Recognition of a virion structural protein by a helical minibinder

The surface that the binder covered on this virion structural protein consisted of one face of an alanine-rich helix and the stretch of chain following it. The helix presented mostly small and aliphatic side chains, while the following stretch offered serine hydroxyls and exposed backbone groups. The binder was a chain of 64 residues that laid two helices against this surface.

Target sequence: MAVALDLTKTPKAAFYDLLTKSTTALPDGAVFTDDDLTATAITAVSGRDDGANTSVLLTPVSTSTLVYGEAKTVYYVRKDIASYNIEKAITDDLSNWDASHAAASALAYLVANFSSSMVASDITVADPVTNVDETVSVGVTIVADHLTLFGNITLVITSSETRLNTAEIPNTQDGFSAGS

Starting binder sequence: SEELEKLIREMAKELRIMAKAIYLLEKMIEKGEVGGQARENLEHFKQNYMDLREEYEEALERRQ

Predicted starting complex, target first:
Amino acid sequence: MAVALDLTKTPKAAFYDLLTKSTTALPDGAVFTDDDLTATAITAVSGRDDGANTSVLLTPVSTSTLVYGEAKTVYYVRKDIASYNIEKAITDDLSNWDASHAAASALAYLVANFSSSMVASDITVADPVTNVDETVSVGVTIVADHLTLFGNITLVITSSETRLNTAEIPNTQDGFSAGS
Amino acid sequence: SEELEKLIREMAKELRIMAKAIYLLEKMIEKGEVGGQARENLEHFKQNYMDLREEYEEALERRQ
Repeated sequence: MAVALDLTKTPKAAFYDLLTKSTTALPDGAVFTDDDLTATAITAVSGRDDGANTSVLLTPVSTSTLVYGEAKTVYYVRKDIASYNIEKAITDDLSNWDASHAAASALAYLVANFSSSMVASDITVADPVTNVDETVSVGVTIVADHLTLFGNITLVITSSETRLNTAEIPNTQDGFSAGS
Repeated sequence: SEELEKLIREMAKELRIMAKAIYLLEKMIEKGEVGGQARENLEHFKQNYMDLREEYEEALERRQ
């Protein structure tokens, strides 16, 4: 049974919600947490008849009161970040989008407009690229082993500067005329 | 241990970036450059930052 991805939850909490809903043998009110399982080897998969696009190795934690036994690979669907309606055109001060600031700016933007649970380690932010029209492109890629998301988007930043650059002032002025 | 030292370094890096993101998000809200959900998202993100900071401080205690 499909579970909507709750973007206000951490990837782990959202993933445990999926597991908990899928595991009908759990006692009423029981939920999986890090106390019960580790999730490793998160890998993209293709070609499955069931529509799953991800595999993960679940290993019981030895002190869990809910689960025991052999580690097992399970399959599920991660969501493509590109499938969300995130506005990618941004107007901002370009100094916020240079190489030293772009990661924090991209994170802040995605927290504001996508997922309040996002953290820096969820994403890789590419070095900014200045385009011929002087906008700045910043690629954002979900890390490969992310539990709930995959994919990439490109943010395009247009300068919020409204002031005239001095290059627009002619080098030579017509000068003052003689008054009468 | 070596693994504990790596964990501490990664959490410190994460916290530094999150703190910058909080500052930038507050500026985006102040300028009106983000949607109406942004204030609520900021408060949730701040809580996530504080939770990670607590985990980081606990890791520092284990090192000593």

Every structure described here was predicted, and every statement about binding was inferred from those structures without any measurement. Each mutant was made from the best design up to that point, called the template. Replacements always refer to binder residues.

The first mutant carried Asn48Lys, in the second helix. With this replacement present, the binder's hold on the target was predicted to loosen greatly. Asn48 had formed a hydrogen bond to the backbone of target Ser116. A longer, charged lysine may have been unable to take over that role, but the mutant could not be placed reliably, so its contacts were unknown. The starting design remained the template.

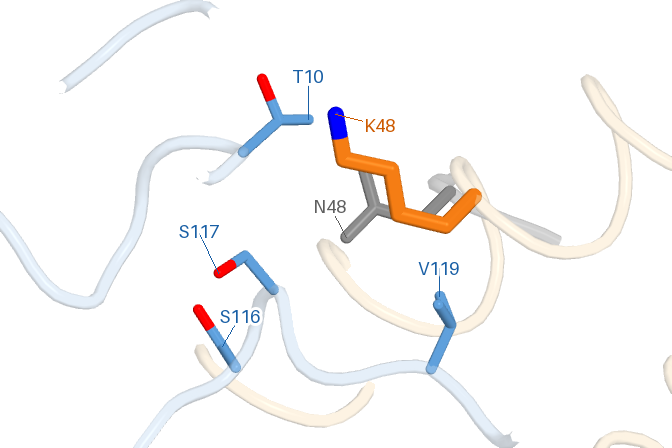
Asn48Lys is shown near target Thr10, Ser116, Ser117 and Val119, with the old side chain gray, the new one orange and the target residues blue. Throughout, dashed lines are the polar contacts of just the one model drawn; the text goes by what most predictions agree on, which may be fewer bonds.

The Ile17Tyr mutant, altered in the first helix, was impaired in predicted binding. Ile17 had rested against target Ala104 and Ala120. Tyrosine kept Ala120 but exchanged Ala104 for Ala103, which suggested that the long aromatic side chain fitted between the original pair less well than isoleucine did. Isoleucine was retained.

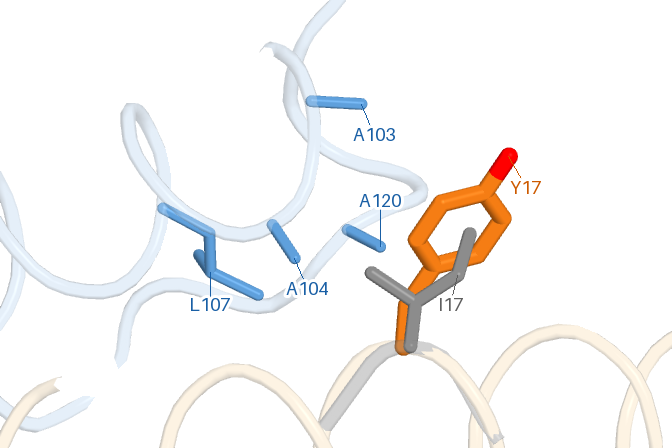
Ile17Tyr is shown with target Ala103, Ala104, Leu107 and Ala120.

Ile17Val and Ala21Gly were made together in the first helix, and the mutant's affinity was estimated to be far lower than the template's. Ile17 had touched target Ala104 and Ala120, while Ala21 had lain against target Leu107 and Ala108. Each replacement removed a carbon from this nonpolar patch, and glycine also tends to destabilize helices. No dependable bound arrangement emerged, and this mutant alone could not divide the loss between the two changes. Neither was kept.

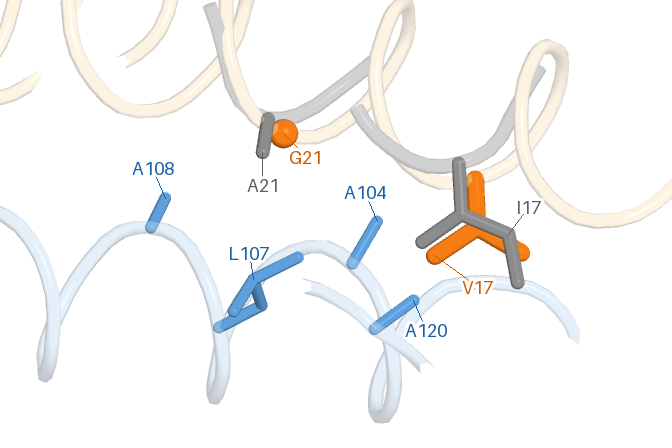
Ile17Val and Ala21Gly are shown with target Ala104, Leu107, Ala108 and Ala120.

With Phe45Tyr in the second helix, the binder's grip was expected to weaken sharply. The phenyl ring had packed against target Leu107 and Val111. Tyrosine adds only a hydroxyl, but burying that group without a partner is costly, and there may have been little room for it. The modelling gave no trustworthy complex in which to check this, and phenylalanine stayed.

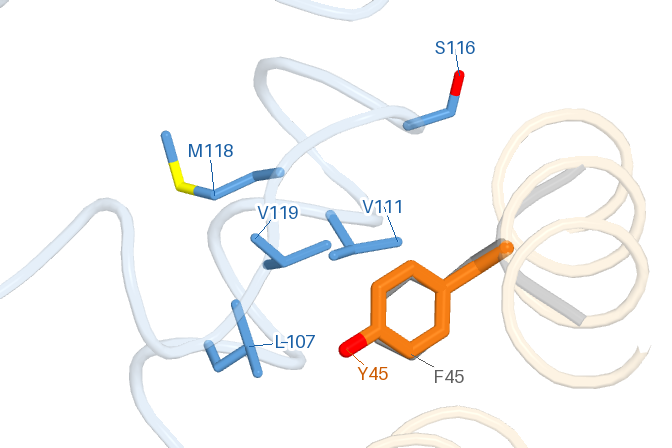
Phe45Tyr is shown with target Leu107, Val111, Ser116, Met118 and Val119.

Predicted binding was impaired in the first-helix mutant Glu14Leu. The glutamate had lain along target Val119, Ala120 and Ser121, hydrogen bonding to the backbone of the latter two and to the serine side chain. Leucine still touched Ala120 and Ser121 but could form none of these bonds. Their loss probably explained the result, and the replacement was dropped.

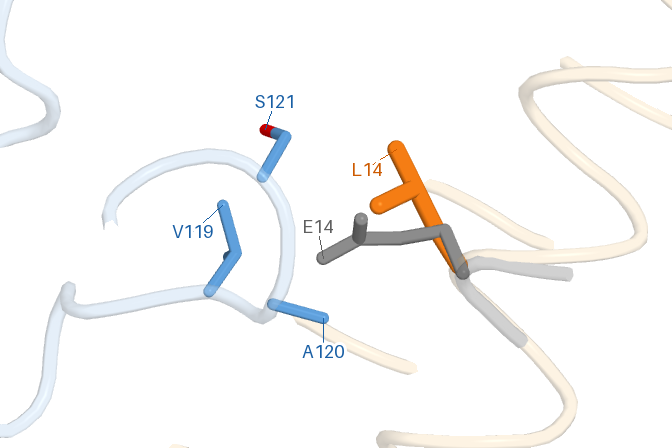
Glu14Leu is shown with target Val119, Ala120 and Ser121.

For Leu24Phe, further along the first helix, affinity was estimated to be higher than that of the template. Leucine had contacted target Ala104 and Ser105. Phenylalanine kept both and also reached Asn96 and His101, so the gain plausibly came from the broader surface covered by its flat ring. Elsewhere, binder Ile17, Met28 and Asn48 picked up contacts with target Ala103, Tyr109 and Val119, respectively. Binder Glu14 lost its contact with target Val119 and its bond to the Ala120 backbone, and binder Asn48 lost its bond to target Ser116. This mutant became the template.

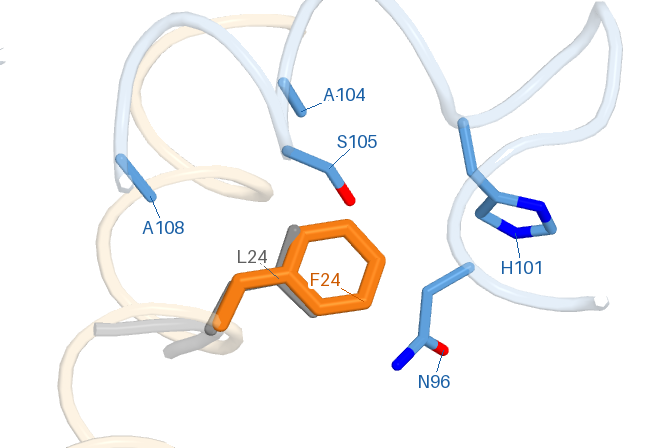
Leu24Phe is shown with target Asn96, His101, Ala104, Ser105 and Ala108.

With Glu10Ala added in the first helix, the hold on the target was predicted to tighten. Neither side chain made a lasting contact with the target, so direct interactions did not explain the gain. One turn away, binder Glu14 recovered its contact with target Val119 and its bond to the Ala120 backbone, although it no longer packed against Ser121. The recently acquired contacts of binder Ile17 and Asn48 also disappeared. Alanine may have steadied the helix or relieved repulsion between the two glutamates. The replacement was carried forward.

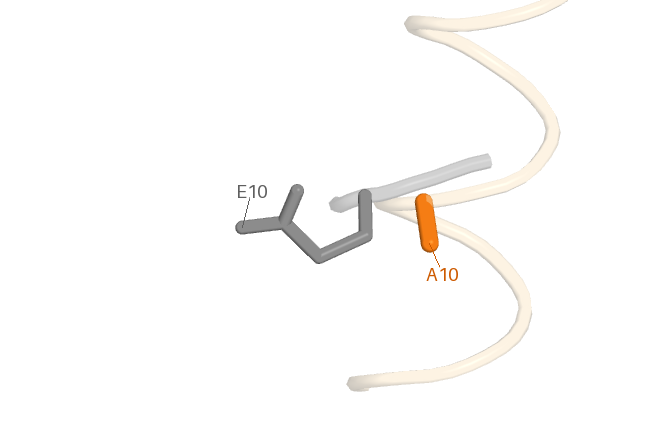
Glu10Ala is shown with no target residue near enough to be drawn.

The next mutant combined Lys13Glu in the first helix with Glu33Trp in the connecting loop, and its predicted binding was improved. Position 13 had no persistent target contact before or after. Glu33 had placed a negative charge near target Asp92, whereas tryptophan lay against target Thr91, Asp92 and Ser160. Binder Val34 also gained a contact with target Tyr109, while binder Met28 left target Ala108 and binder Lys31 lost its salt bridge to Asp92. Trading repulsion for packing was a reasonable explanation, but neither replacement was tested alone, so the gain could be assigned only to the pair. Both entered the template.

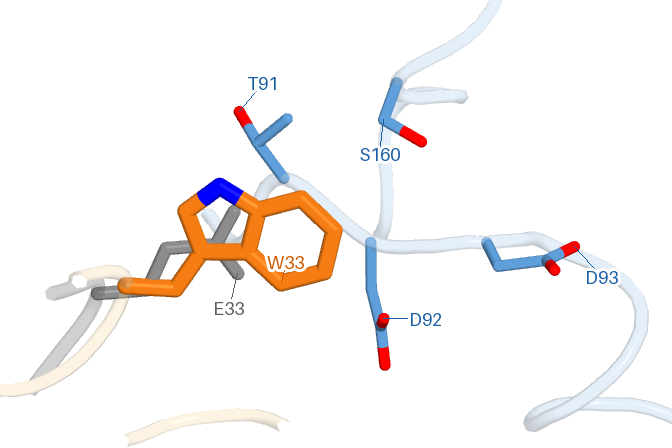
Glu33Trp is shown with target Thr91, Asp92, Asp93 and Ser160.

The affinity of the second-helix mutant Phe45Trp was estimated to be far below the template's. Tryptophan preserved the contacts with target Leu107 and Val111 and added a hydrogen bond to the backbone of target Met118, while neighbouring binder His44 lost its contact with target Thr8. These changes did not readily account for so large a decline. The bulkier ring may have strained the fit of the helix, and it was not adopted.

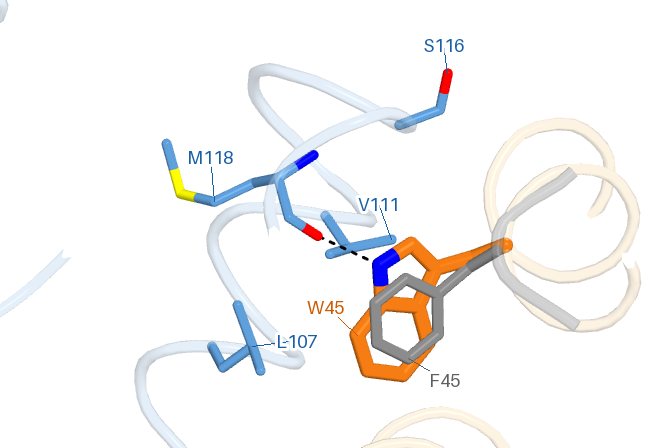
Phe45Trp is shown with target Leu107, Val111, Ser116 and Met118.

With Phe45Thr at the same position, the binder's hold was predicted to loosen markedly. The short side chain no longer reached target Leu107 and only grazed Val111 and Ser116. Binder Leu25 also lost target Val111, although binder Met28 regained target Ala108. Together with the tyrosine and tryptophan results, this suggested a site suited to both the size and the nonpolar character of phenylalanine, which was retained.

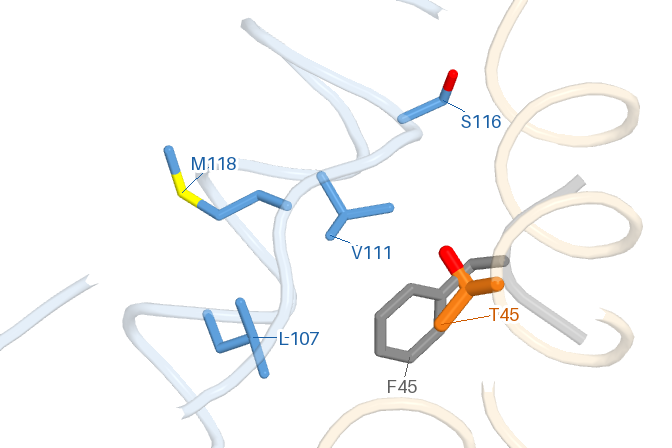
Phe45Thr is shown with target Leu107, Val111, Ser116 and Met118.

In computed binding, the Ala38Gly mutant of the second helix was severely impaired. The alanine methyl group had sat against target Ala112, which glycine scarcely reached. Binder Ala21, Trp33 and Val34 also lost contacts with target Ala104, Ser160 and Tyr109, respectively. Such scattered losses suggested that the methyl helped to seat the binder, or that glycine made the helix more flexible. The template was left as it was.

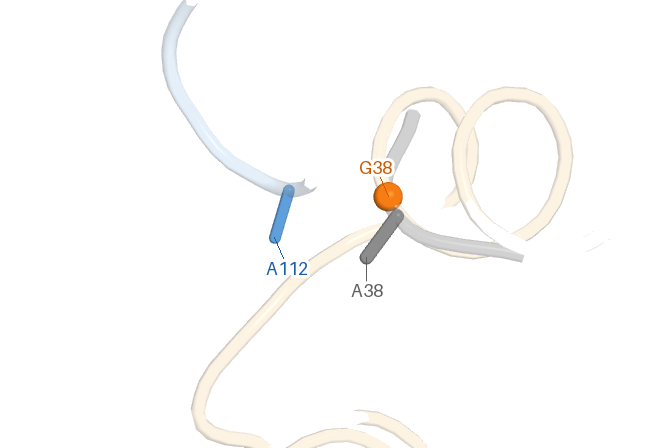
Ala38Gly is shown with target Ala112.

The first-helix mutant Ala21Leu had an estimated affinity much lower than the template's. Ala21 had nestled among target Ala104, Leu107 and Ala108, and with leucine no reliable binding position was found. The binder and target helices probably approached too closely here to admit a larger side chain, even a hydrophobic one. The mutant was set aside.

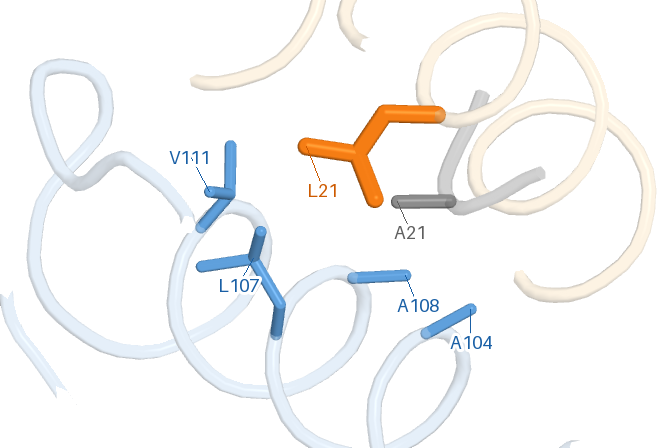
Ala21Leu is shown with target Ala104, Leu107, Ala108 and Val111.

With Asn41His in the second helix, the hold on the target was expected to stay about the same. Like asparagine, histidine hydrogen bonded to the backbone of target Val111 and Ala112 and packed against Val111 and Ser116. An imidazole can donate hydrogen bonds much as an amide does, which probably made the two interchangeable here. The template kept asparagine.

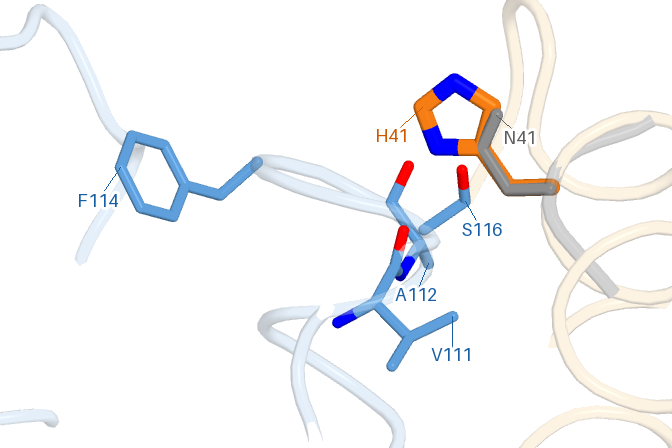
Asn41His is shown with target Val111, Ala112, Phe114 and Ser116.

Predicted binding of the first-helix mutant Ala21Arg was greatly impaired. Where alanine had fitted against target Ala104, Leu107 and Ala108, arginine introduced a long, charged side chain, and the complex could not be modelled with confidence. As with leucine, crowding was the likely cause, perhaps compounded by the cost of burying a charge. Alanine remained in place.

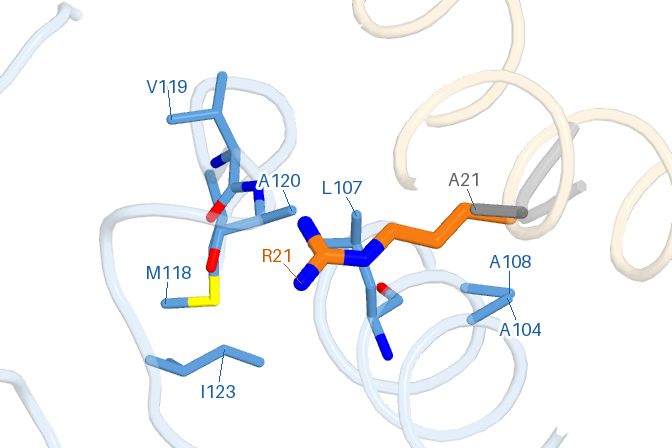
Ala21Arg is shown laid onto the template's pose, with target residues including Ala104, Leu107, Ala108 and Met118.

For Ala21Gly on its own, affinity was estimated to be far lower than that of the template. Glycine only brushed target Ala104 and Ala108 and no longer met Leu107, and binder Leu25 lost its contact with target Val111. Lost packing and a less stable helix could both have contributed. This replacement might therefore have sufficed to harm the earlier double mutant, although the template had since changed. It was not kept.

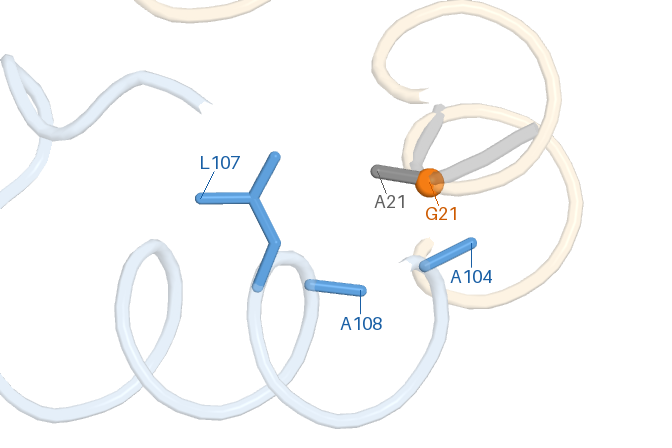
Ala21Gly is shown with target Ala104, Leu107 and Ala108.

The best design overall carried Glu10Ala, Lys13Glu, Leu24Phe and Glu33Trp. Its interface was modelled with confidence, and its predicted binding was far better than that of the starting design.

Final binder sequence: SEELEKLIRAMAEELRIMAKAIYFLEKMIEKGWVGGQARENLEHFKQNYMDLREEYEEALERRQ

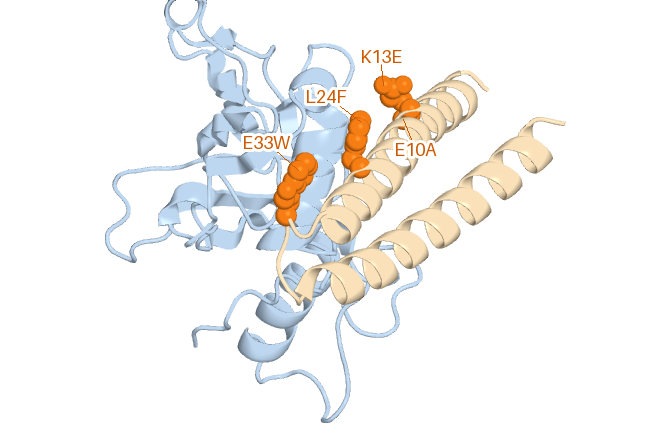
The final complex is shown with the target pale blue, the binder pale orange and the side chains that differ from the start as orange spheres.

Against this target, the predictions favored a closely fitted nonpolar centre, with binder Ala21 against target Ala104, Leu107 and Ala108, binder Ala38 against target Ala112, and binder Phe45 against target Leu107 and Val111. Isoleucine was preferred to tyrosine at binder position 17. Around this centre they favored polar side chains able to bond to the target backbone: glutamate at 14, asparagine or histidine at 41 and, at least in the starting design, asparagine at 48.

The predicted gains came at the margins, from phenylalanine at 24 reaching target Asn96 and His101, from alanine at 10 outside the interface, and from tryptophan at 33 near target Asp92, tested only together with glutamate at 13. The predictions argued against glycine at 21 or 38, bulky side chains at 21, larger, smaller or more polar substitutes for Phe45, leucine at 14 and lysine at 48.